# An antibody interface on a Pseudomonas Trm112 family protein

The target is a Trm112 family protein from Pseudomonas, or possibly one domain of it.

Target sequence: MKCLICEHEAKALESGGPGLALRCRECGSYQVDERLLARLRLSGEILDEQQARTRLHFRRAGHQGLPLLDAADADLLQPRPLIHDWIRDISSC

The site consists mainly of strands and loops, with charged side chains beside hydrophobic ones. The binder is an antibody Fv.

Starting design: VH: EVQLVESGGGLVQPGRSLRLSCTASGFDFSSSMMDWVRQAPGKGLEWVAEINSKRYNYHTEYAESVKGRFTISRDDSKSIVYLQMNSLRTEDTALYYCTRDPYNVKNGEEVFDNPVWGKGTTVTVSS VL: DIQMTQSPSSVSASVGDRVTITCRASQSVDVLLNWYQQKPGKAPKLLIYKASTLQSGVPSRFSGSGSGTDFTLTISSLQPEDFASYFCQQEGTSYKTFGGGTKVEME

Backbone model:
């Protein structure tokens, strides 16, 4: 499956909770809670790659276990760049 | 005790179909990621396919060599994973193992359980 | 897909020898590499995961190192039960690519 942060191939991890756990060779291992996951699936928004990686790196420091992205991390969400946005910008010129 | 038992192997002609089954016991099958791995006689290991749990919407992945011909599926109520093999070729001849993915998360930590492998079921594709 | 190049394909060794096996990935897999042992007629047995972590019950004479693209399995003092085939496997993607294997055989 694809990493929710960088969209490279990632490995799904079994978890006991309602969210997801992923292992990405670029972003590391992390968890996403059910509420943030539902928003990603419904809205088509993406996580800001660099900010998400930085936040996960910081949360790994001095902590036991996998870092979690939850509803409080919704500030990381941004619209997905689309090819039509590029075409629209050209047309406006 | 954790067990995986493969079945459904046999001798088939090229172009025919065969369905493998893997019956799981002794663990939480419905929350497990399940894989098929094959080994041709005297050769190395080749990953074939994976099916994720319900939480991951039963997402599937396939090796390029089998994509479009093989379909992995599961029945959580019976604790069985299947491999439907269509348009079989001589290069599909192998011992097919069912495996449980060993990676999981317990108490917020990434844990690596002992991988579980079955004994395999032999598929021979020959004229 | 990530290709795994494993070497050597075979090695002849005696009990007590130090044996070193290498794997190279075509792309970085970070530390997401496993080492398996397989004896004839048996399913593979995990030795090492995440490049260097020894699986429970595996003797300490087995060790793994590396990250990124280059990985090594070392048997510090070969025992009679260690004559087998060894495989690396990357898990940086869902494709779980295996190396071609190394047969360790008695000299």
């Amino acid at each position: 499956m694809k990493c929710l942060i960088c969209e490279h191939e990632a490995k799904a991890l079994e978890s006991g909770g309602p969210g997801l756990a992923l292992r990405c060779r670029e972003c590391g291992s992390y968890q996403v809670d059910e509420r943030l996951l539902a928003r990603l699936r419904l809205s088509g928004e993406i996580l800001d790659e660099q900010q998400a990686r930085t936040r996960l790196h910081f949360r790994r420091a001095g902590h036991q276990g996998l870092p979690l992205l939850d509803a409080a991390d919704a500030d990381l969400l941004q619209p997905r760049p689309l090819i039509h946005d590029w075409i629209r910008d050209i047309s406006s010129c | 005790e954790v067990q995986l038992v493969e079945s459904g192997g046999g001798l088939v002609q090229p172009g025919r179909s065969l369905r493998l089954s893997c019956t799981a016991s002794g663990f939480d099958f419905s929350s497990s990621m399940m894989d098929w791995v094959r080994q041709a006689p005297g050769k190395g290991l080749e990953w074939v396919a994976e099916i994720n749990s319900k939480r991951y919407n039963y997402h599937t992945e396939y090796a390029e060599s089998v994509k479009g011909r093989f379909t992995i599926s599961r029945d959580d109520s019976k604790s069985i994973v299947y491999l439907q093999m269509n348009s079989l070729r001589t290069e599909d001849t192998a011992l097919y193992y069912c495996t449980r993915d060993p990676y999981n998360v317990k108490n917020g930590e990434e844990v690596f359980d002992n991988p579980v492998w079955g004994k395999g079921t032999t598929v021979t594709v020959s004229s | 897909d990530i290709q795994m190049t494993q070497s050597p394909s075979s090695v002849s060794a005696s009990v007590g020898d130090r044996v070193t096996i290498t794997c190279r990935a075509s792309q970085s897999v970070d530390v997401l590499l496993n080492w398996y042992q397989q004896k004839p007629g048996k399913a593979p047995k995990l030795l090492i995961y995440k490049a260097s972590t020894l699986q429970s019950g595996v003797p300490s004479r087995f060790s793994g190192s590396g990250s990124g693209t280059d990985f090594t399995l070392t048997i510090s003092s070969l025992q009679p039960e260690d004559f087998a085939s060894y495989f690396c496997q990357q898990e940086g993607t869902s494709y779980k690519t295996f190396g071609g294997g190394t047969k360790v055989e008695m000299e």

Numbering is sequential along each chain. Binder residues are marked heavy or light, and all others belong to the target. Every structure and effect described here comes from computer prediction, not measurement. Each candidate is built on and compared with the reference, the best design so far.

## Around target residues A12 to S15

The first candidate combines heavy V105N and light D30Y. The valine, in CDR-H3, rests against L13 and S15 and forms a backbone hydrogen bond with E14, while the aspartate touches R25. Once both mutations are made, the binder is predicted to grip more loosely than the reference. No reliable pose emerges. Polar asparagine may suit L13 poorly, but either mutation could be responsible.

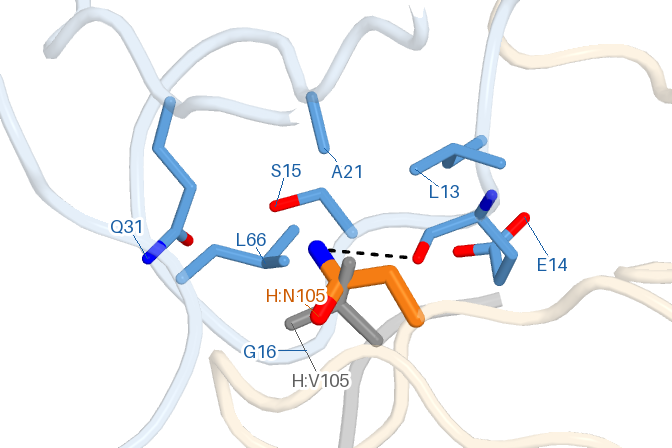
Heavy V105N near L13, E14 and S15, with the old side chain gray, the new one orange and target residues blue. The close-ups each come from a single predicted structure, whose polar contacts are dashed; a bond that most other predictions lack is treated as absent in the text.

Heavy Y56F removes the hydroxyl from a CDR-H2 tyrosine that contacts M1, A12 and L20 and hydrogen-bonds to the backbone of L13 and A21. The computed outcome for target engagement is a loss. The binder's placement is uncertain, but a bulky ring may be costly here without hydrogen bonds to compensate.

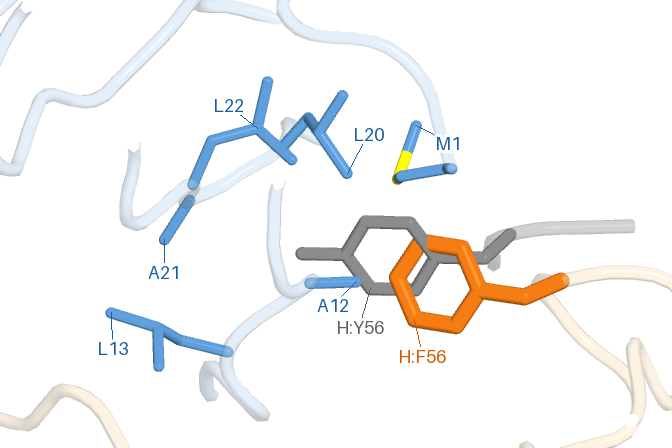
Heavy Y56F among target M1, A12, L13, L20 and A21.

Heavy M33A shortens a CDR-H1 methionine lying against A12, L13 and E14. It is likely a large improvement, and becomes the reference. Alanine touches only E14, but heavy N52 and heavy S53 now hydrogen-bond to that glutamate, and heavy E50 forms a salt bridge with K11. Although some light-chain contacts disappear, removing bulk probably lets these polar neighbors reach their partners.

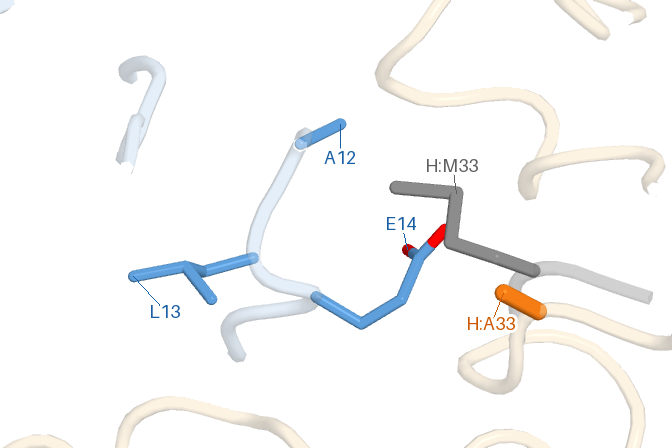
Heavy M33A beside target A12, L13 and E14.

Heavy Y56V replaces the tyrosine, which now packs against L13 and E14 as well, with a small branched residue. It seems to enhance predicted affinity and is carried forward. Valine only grazes the patch, while light Q27 regains R25 and light T93 regains E9. Removing the ring may let the Fv settle differently, which phenylalanine would not allow.

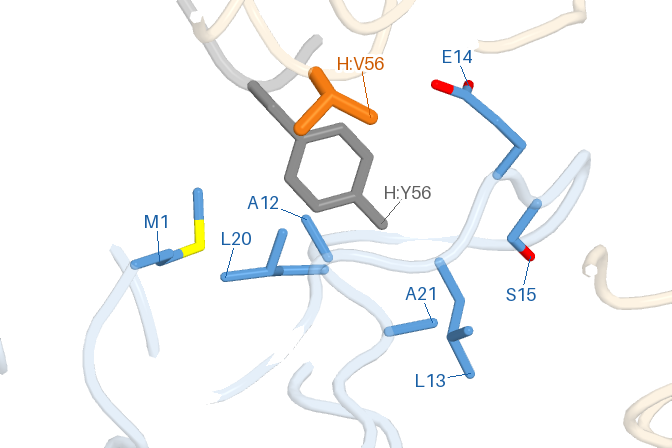
Heavy Y56V facing target M1, A12, L13, E14 and L20.

## The glycine-rich loop and the charged strands

Heavy R55L replaces an arginine that hydrogen-bonds to the backbone of S15, G16 and G17. If it is introduced, the predicted verdict for binding is severe impairment. Leucine touches only G16, and the salt bridge from heavy E50 to K11 is lost. A branched aliphatic group probably has little to offer this exposed backbone.

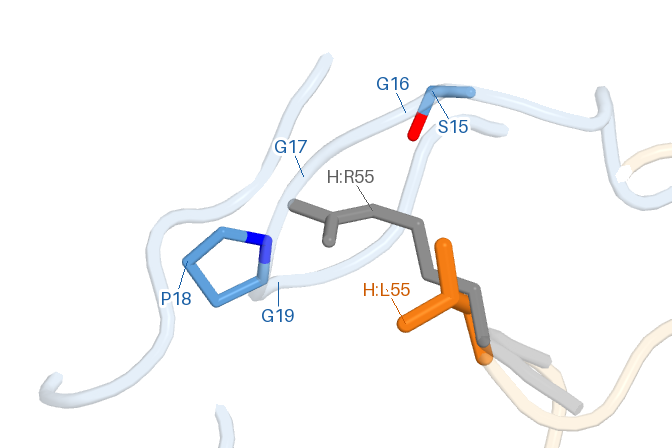
Heavy R55L at the target loop from S15 to G19.

Heavy E50W puts tryptophan in place of the glutamate paired with K11. With this mutation, the binder is expected to hold the target far more loosely than the reference does. There is no dependable pose, but lost charge pairing and added bulk are both plausible causes.

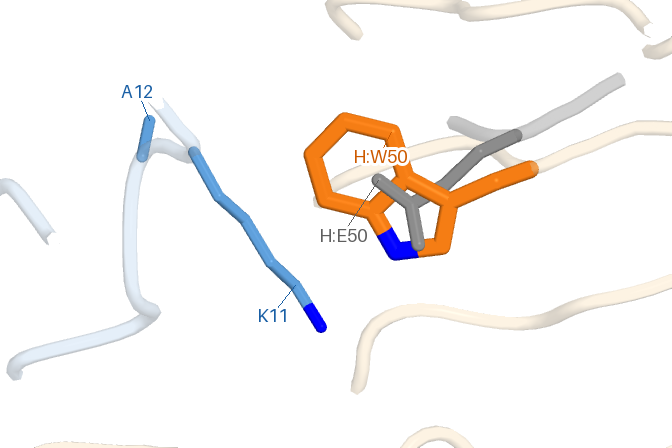
Heavy E50W near target K11 and A12.

The next candidate joins heavy S31R and heavy E110L. The serine only brushes E14, whereas the glutamate touches L13, forms a salt bridge with R23 and hydrogen-bonds to S29. The modelled result for engagement is a large loss, with no trustworthy pose. Leucine cannot make the glutamate's polar bonds, though the arginine may also contribute.

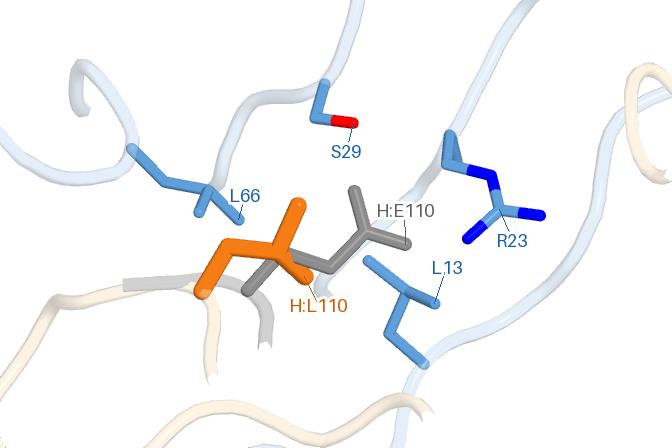
Heavy E110L with target L13, R23, S29 and L66.

## The heavy-chain loops around E14

Heavy A33Y and heavy N104H both change residues resting against E14. Together they are likely a major setback. Histidine keeps that contact, and tyrosine spreads across A12, L13 and E14, bonding to the E14 backbone. However, heavy N52 and the backbone of heavy S53 lose their bonds to E14. This resembles the methionine arrangement and suggests crowding, although neither mutation is tested alone.

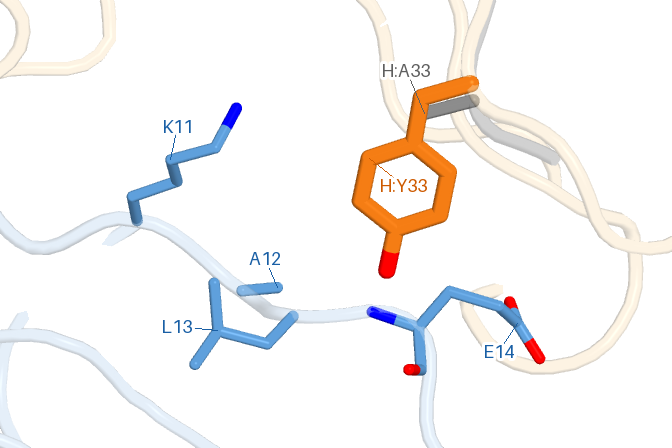
Heavy A33Y beside target K11 to E14.

Heavy S53R comes with light G92Y. The serine bonds to E14 through both backbone and side chain, and the glycine scarcely reaches E9 and R25. The pair seems to diminish predicted affinity sharply. Arginine lies against E14 and bonds to the L13 backbone, while tyrosine meets R23 and R25. These gains apparently cannot repay the loss of the serine's bonds, the heavy N52 bond to E14 and the heavy E50 salt bridge.

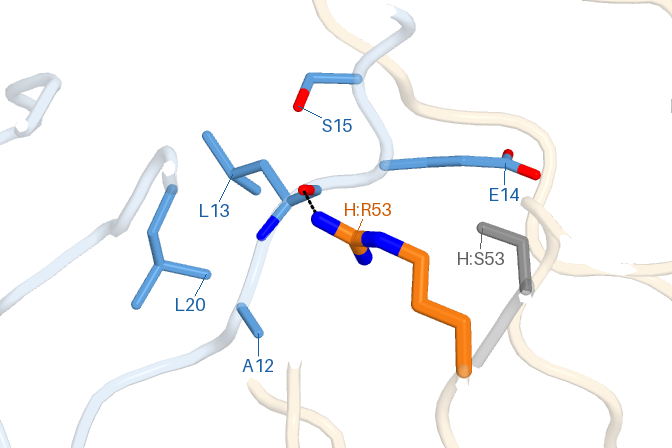
Heavy S53R near target L13, E14 and S15.

Heavy S32H and heavy N52M replace a serine that skims E14 and an asparagine that hydrogen-bonds to it. If both are introduced, the computed verdict is greatly impaired binding. The complex cannot be placed with confidence. Methionine lacks the asparagine's hydrogen-bond donor, which may matter, but the histidine's share is unknown.

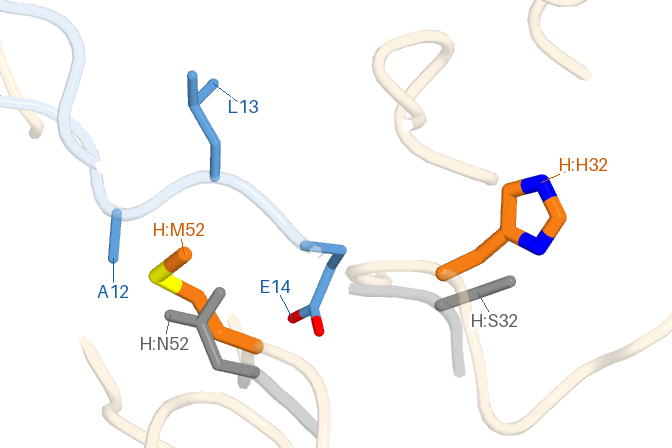
Heavy N52M and heavy S32H, laid onto the earlier design's pose, near target A12, L13 and E14.

Heavy V105W enlarges the valine now nestled among L13, S15 and L66. Once it is made, the modelled grip is looser than that of the reference. Tryptophan keeps the backbone bond to E14 but trades L13 for S29, and heavy E110 loses its L13 contact and R23 salt bridge. The large ring probably displaces this neighbor.

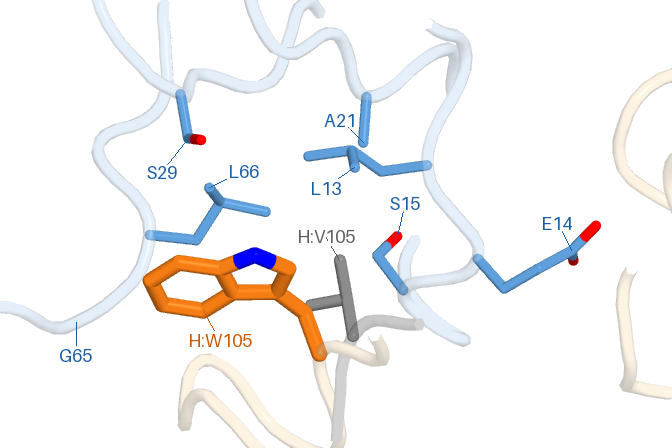
Heavy V105W among target L13, S15, S29 and L66.

Heavy S32R, at the edge of E14, is paired with heavy E110L, which again removes the glutamate contacting L13, R23 and S29. The predicted outcome for engagement is a steep loss, without a reliable pose. Both candidates containing heavy E110L fare badly, which casts suspicion on it, but each also adds an arginine to CDR-H1.

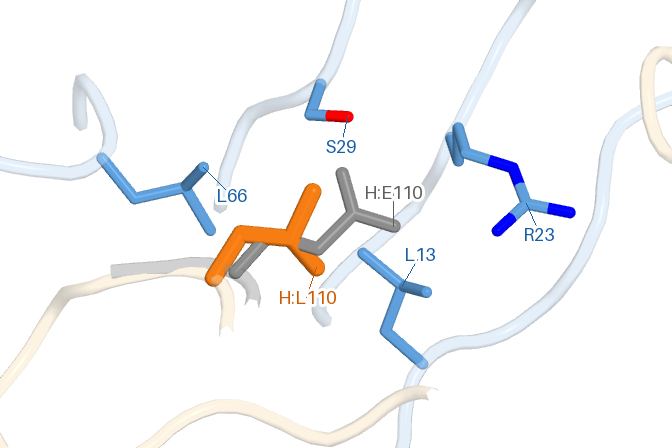
Heavy E110L beside target L13, R23 and S29.

Heavy N52L exchanges the asparagine bonded to E14 for a nonpolar residue of similar size. It is likely a serious setback. Leucine packs against A12 and E14, but the hydrogen bond is gone, as is the one from heavy R55 to G17. This single mutation suggests that E14 needs a polar partner here.

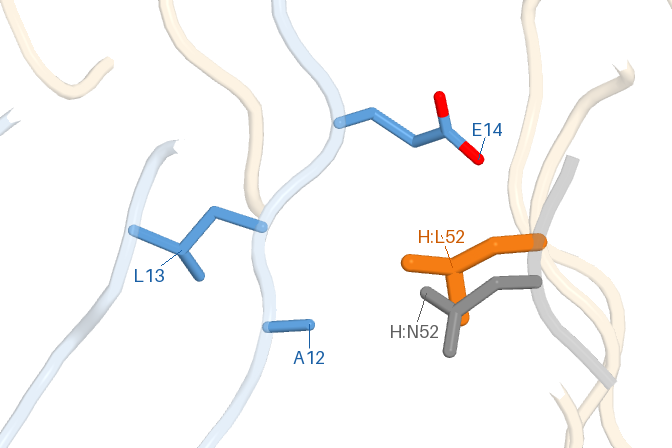
Heavy N52L next to target A12, L13 and E14.

## R23 and the surrounding loops

Light L32Y and light E91D both face R23. The leucine lies against it, and the glutamate makes a salt bridge and a backbone hydrogen bond to it. The pair seems to enhance computed affinity and joins the reference. Tyrosine keeps the packing, aspartate keeps only the backbone bond, and light T93 and light S94 gain packing against R25 and E9, respectively. An aromatic ring may suit arginine's flat, charged end, but the credit cannot be divided.

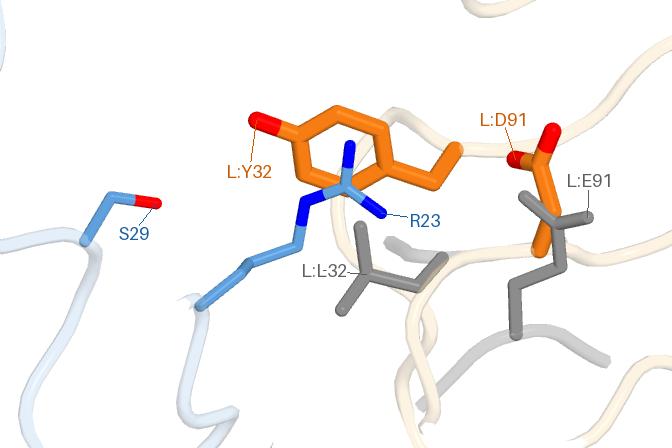
Light E91D and light L32Y near target R23 and S29.

Heavy R55F accompanies heavy E109Y. The arginine now touches G16 and bonds to its backbone, while the glutamate hardly meets G65 and L66. With both introduced, the predicted verdict for binding is improvement, and this candidate becomes the reference. Phenylalanine lies against G16 and G17, and tyrosine against Q64 and G65. Flat rings may cover glycine backbone better than the earlier leucine does, although either mutation could supply the gain.

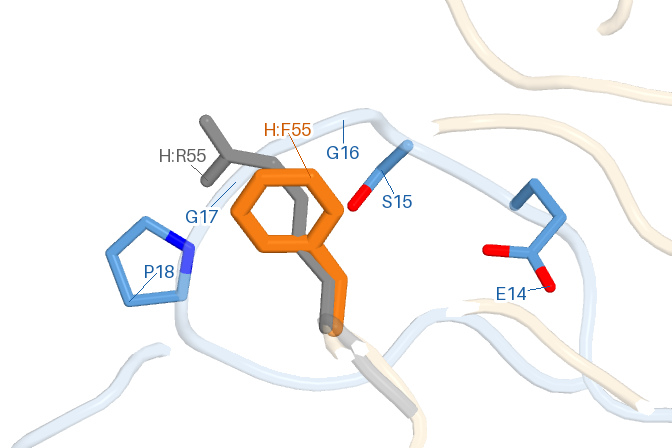
Heavy R55F along target S15, G16, G17 and P18.

Heavy S53K and heavy V105F replace the serine bonded to E14 and the valine touching L13, S15 and L66. Once they are made, the binder is expected to grip far more loosely than the reference. No clear pose results, but the outcome agrees with earlier hints that neither position welcomes a large side chain.

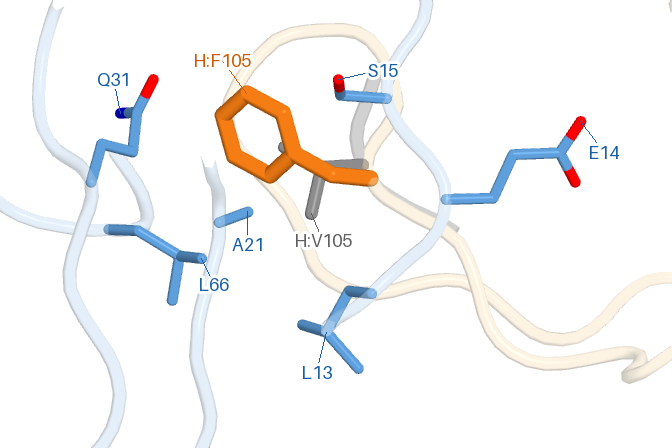
Heavy V105F near target L13, E14, S15 and L66.

## The whole interface

The best design carries heavy M33A, heavy R55F, heavy Y56V, heavy E109Y, light L32Y and light E91D. It is predicted to bind far better than the start, with a confidently modelled interface.

Final design: VH: EVQLVESGGGLVQPGRSLRLSCTASGFDFSSSAMDWVRQAPGKGLEWVAEINSKFVNYHTEYAESVKGRFTISRDDSKSIVYLQMNSLRTEDTALYYCTRDPYNVKNGYEVFDNPVWGKGTTVTVSS VL: DIQMTQSPSSVSASVGDRVTITCRASQSVDVYLNWYQQKPGKAPKLLIYKASTLQSGVPSRFSGSGSGTDFTLTISSLQPEDFASYFCQQDGTSYKTFGGGTKVEME

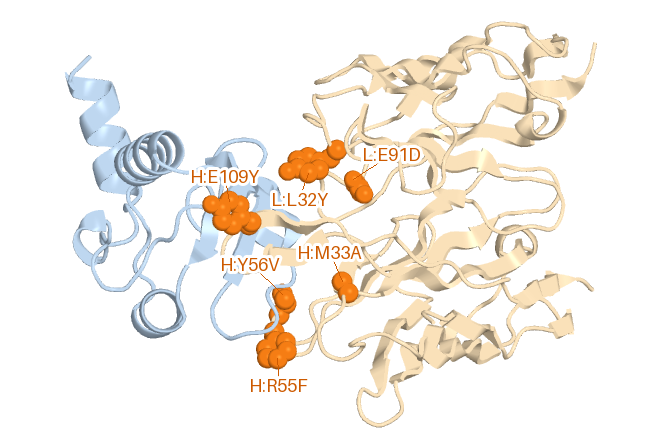
The final complex, with the target pale blue, the binder pale orange and side chains that differ from the start as orange spheres.

The predictions favor compact residues around target E14: alanine at heavy 33, with asparagine at heavy 52 and serine at heavy 53 supplying hydrogen bonds. They also favor acidic partners for the target's basic residues, with heavy E50 and heavy D101 at K11, and heavy E110 at R23. Valine does best among the residues tried at heavy 105, where it meets L13 and L66, and at heavy 56.

Aromatic rings appear welcome at light 32 against R23, and at heavy 55 and heavy 109 against glycine-containing loops, though that evidence comes from paired mutations. The predictions argue against adding bulk around E14, putting leucine at heavy 55, or replacing the polar side chains at heavy 50, heavy 52 and probably heavy 110 with hydrophobic ones.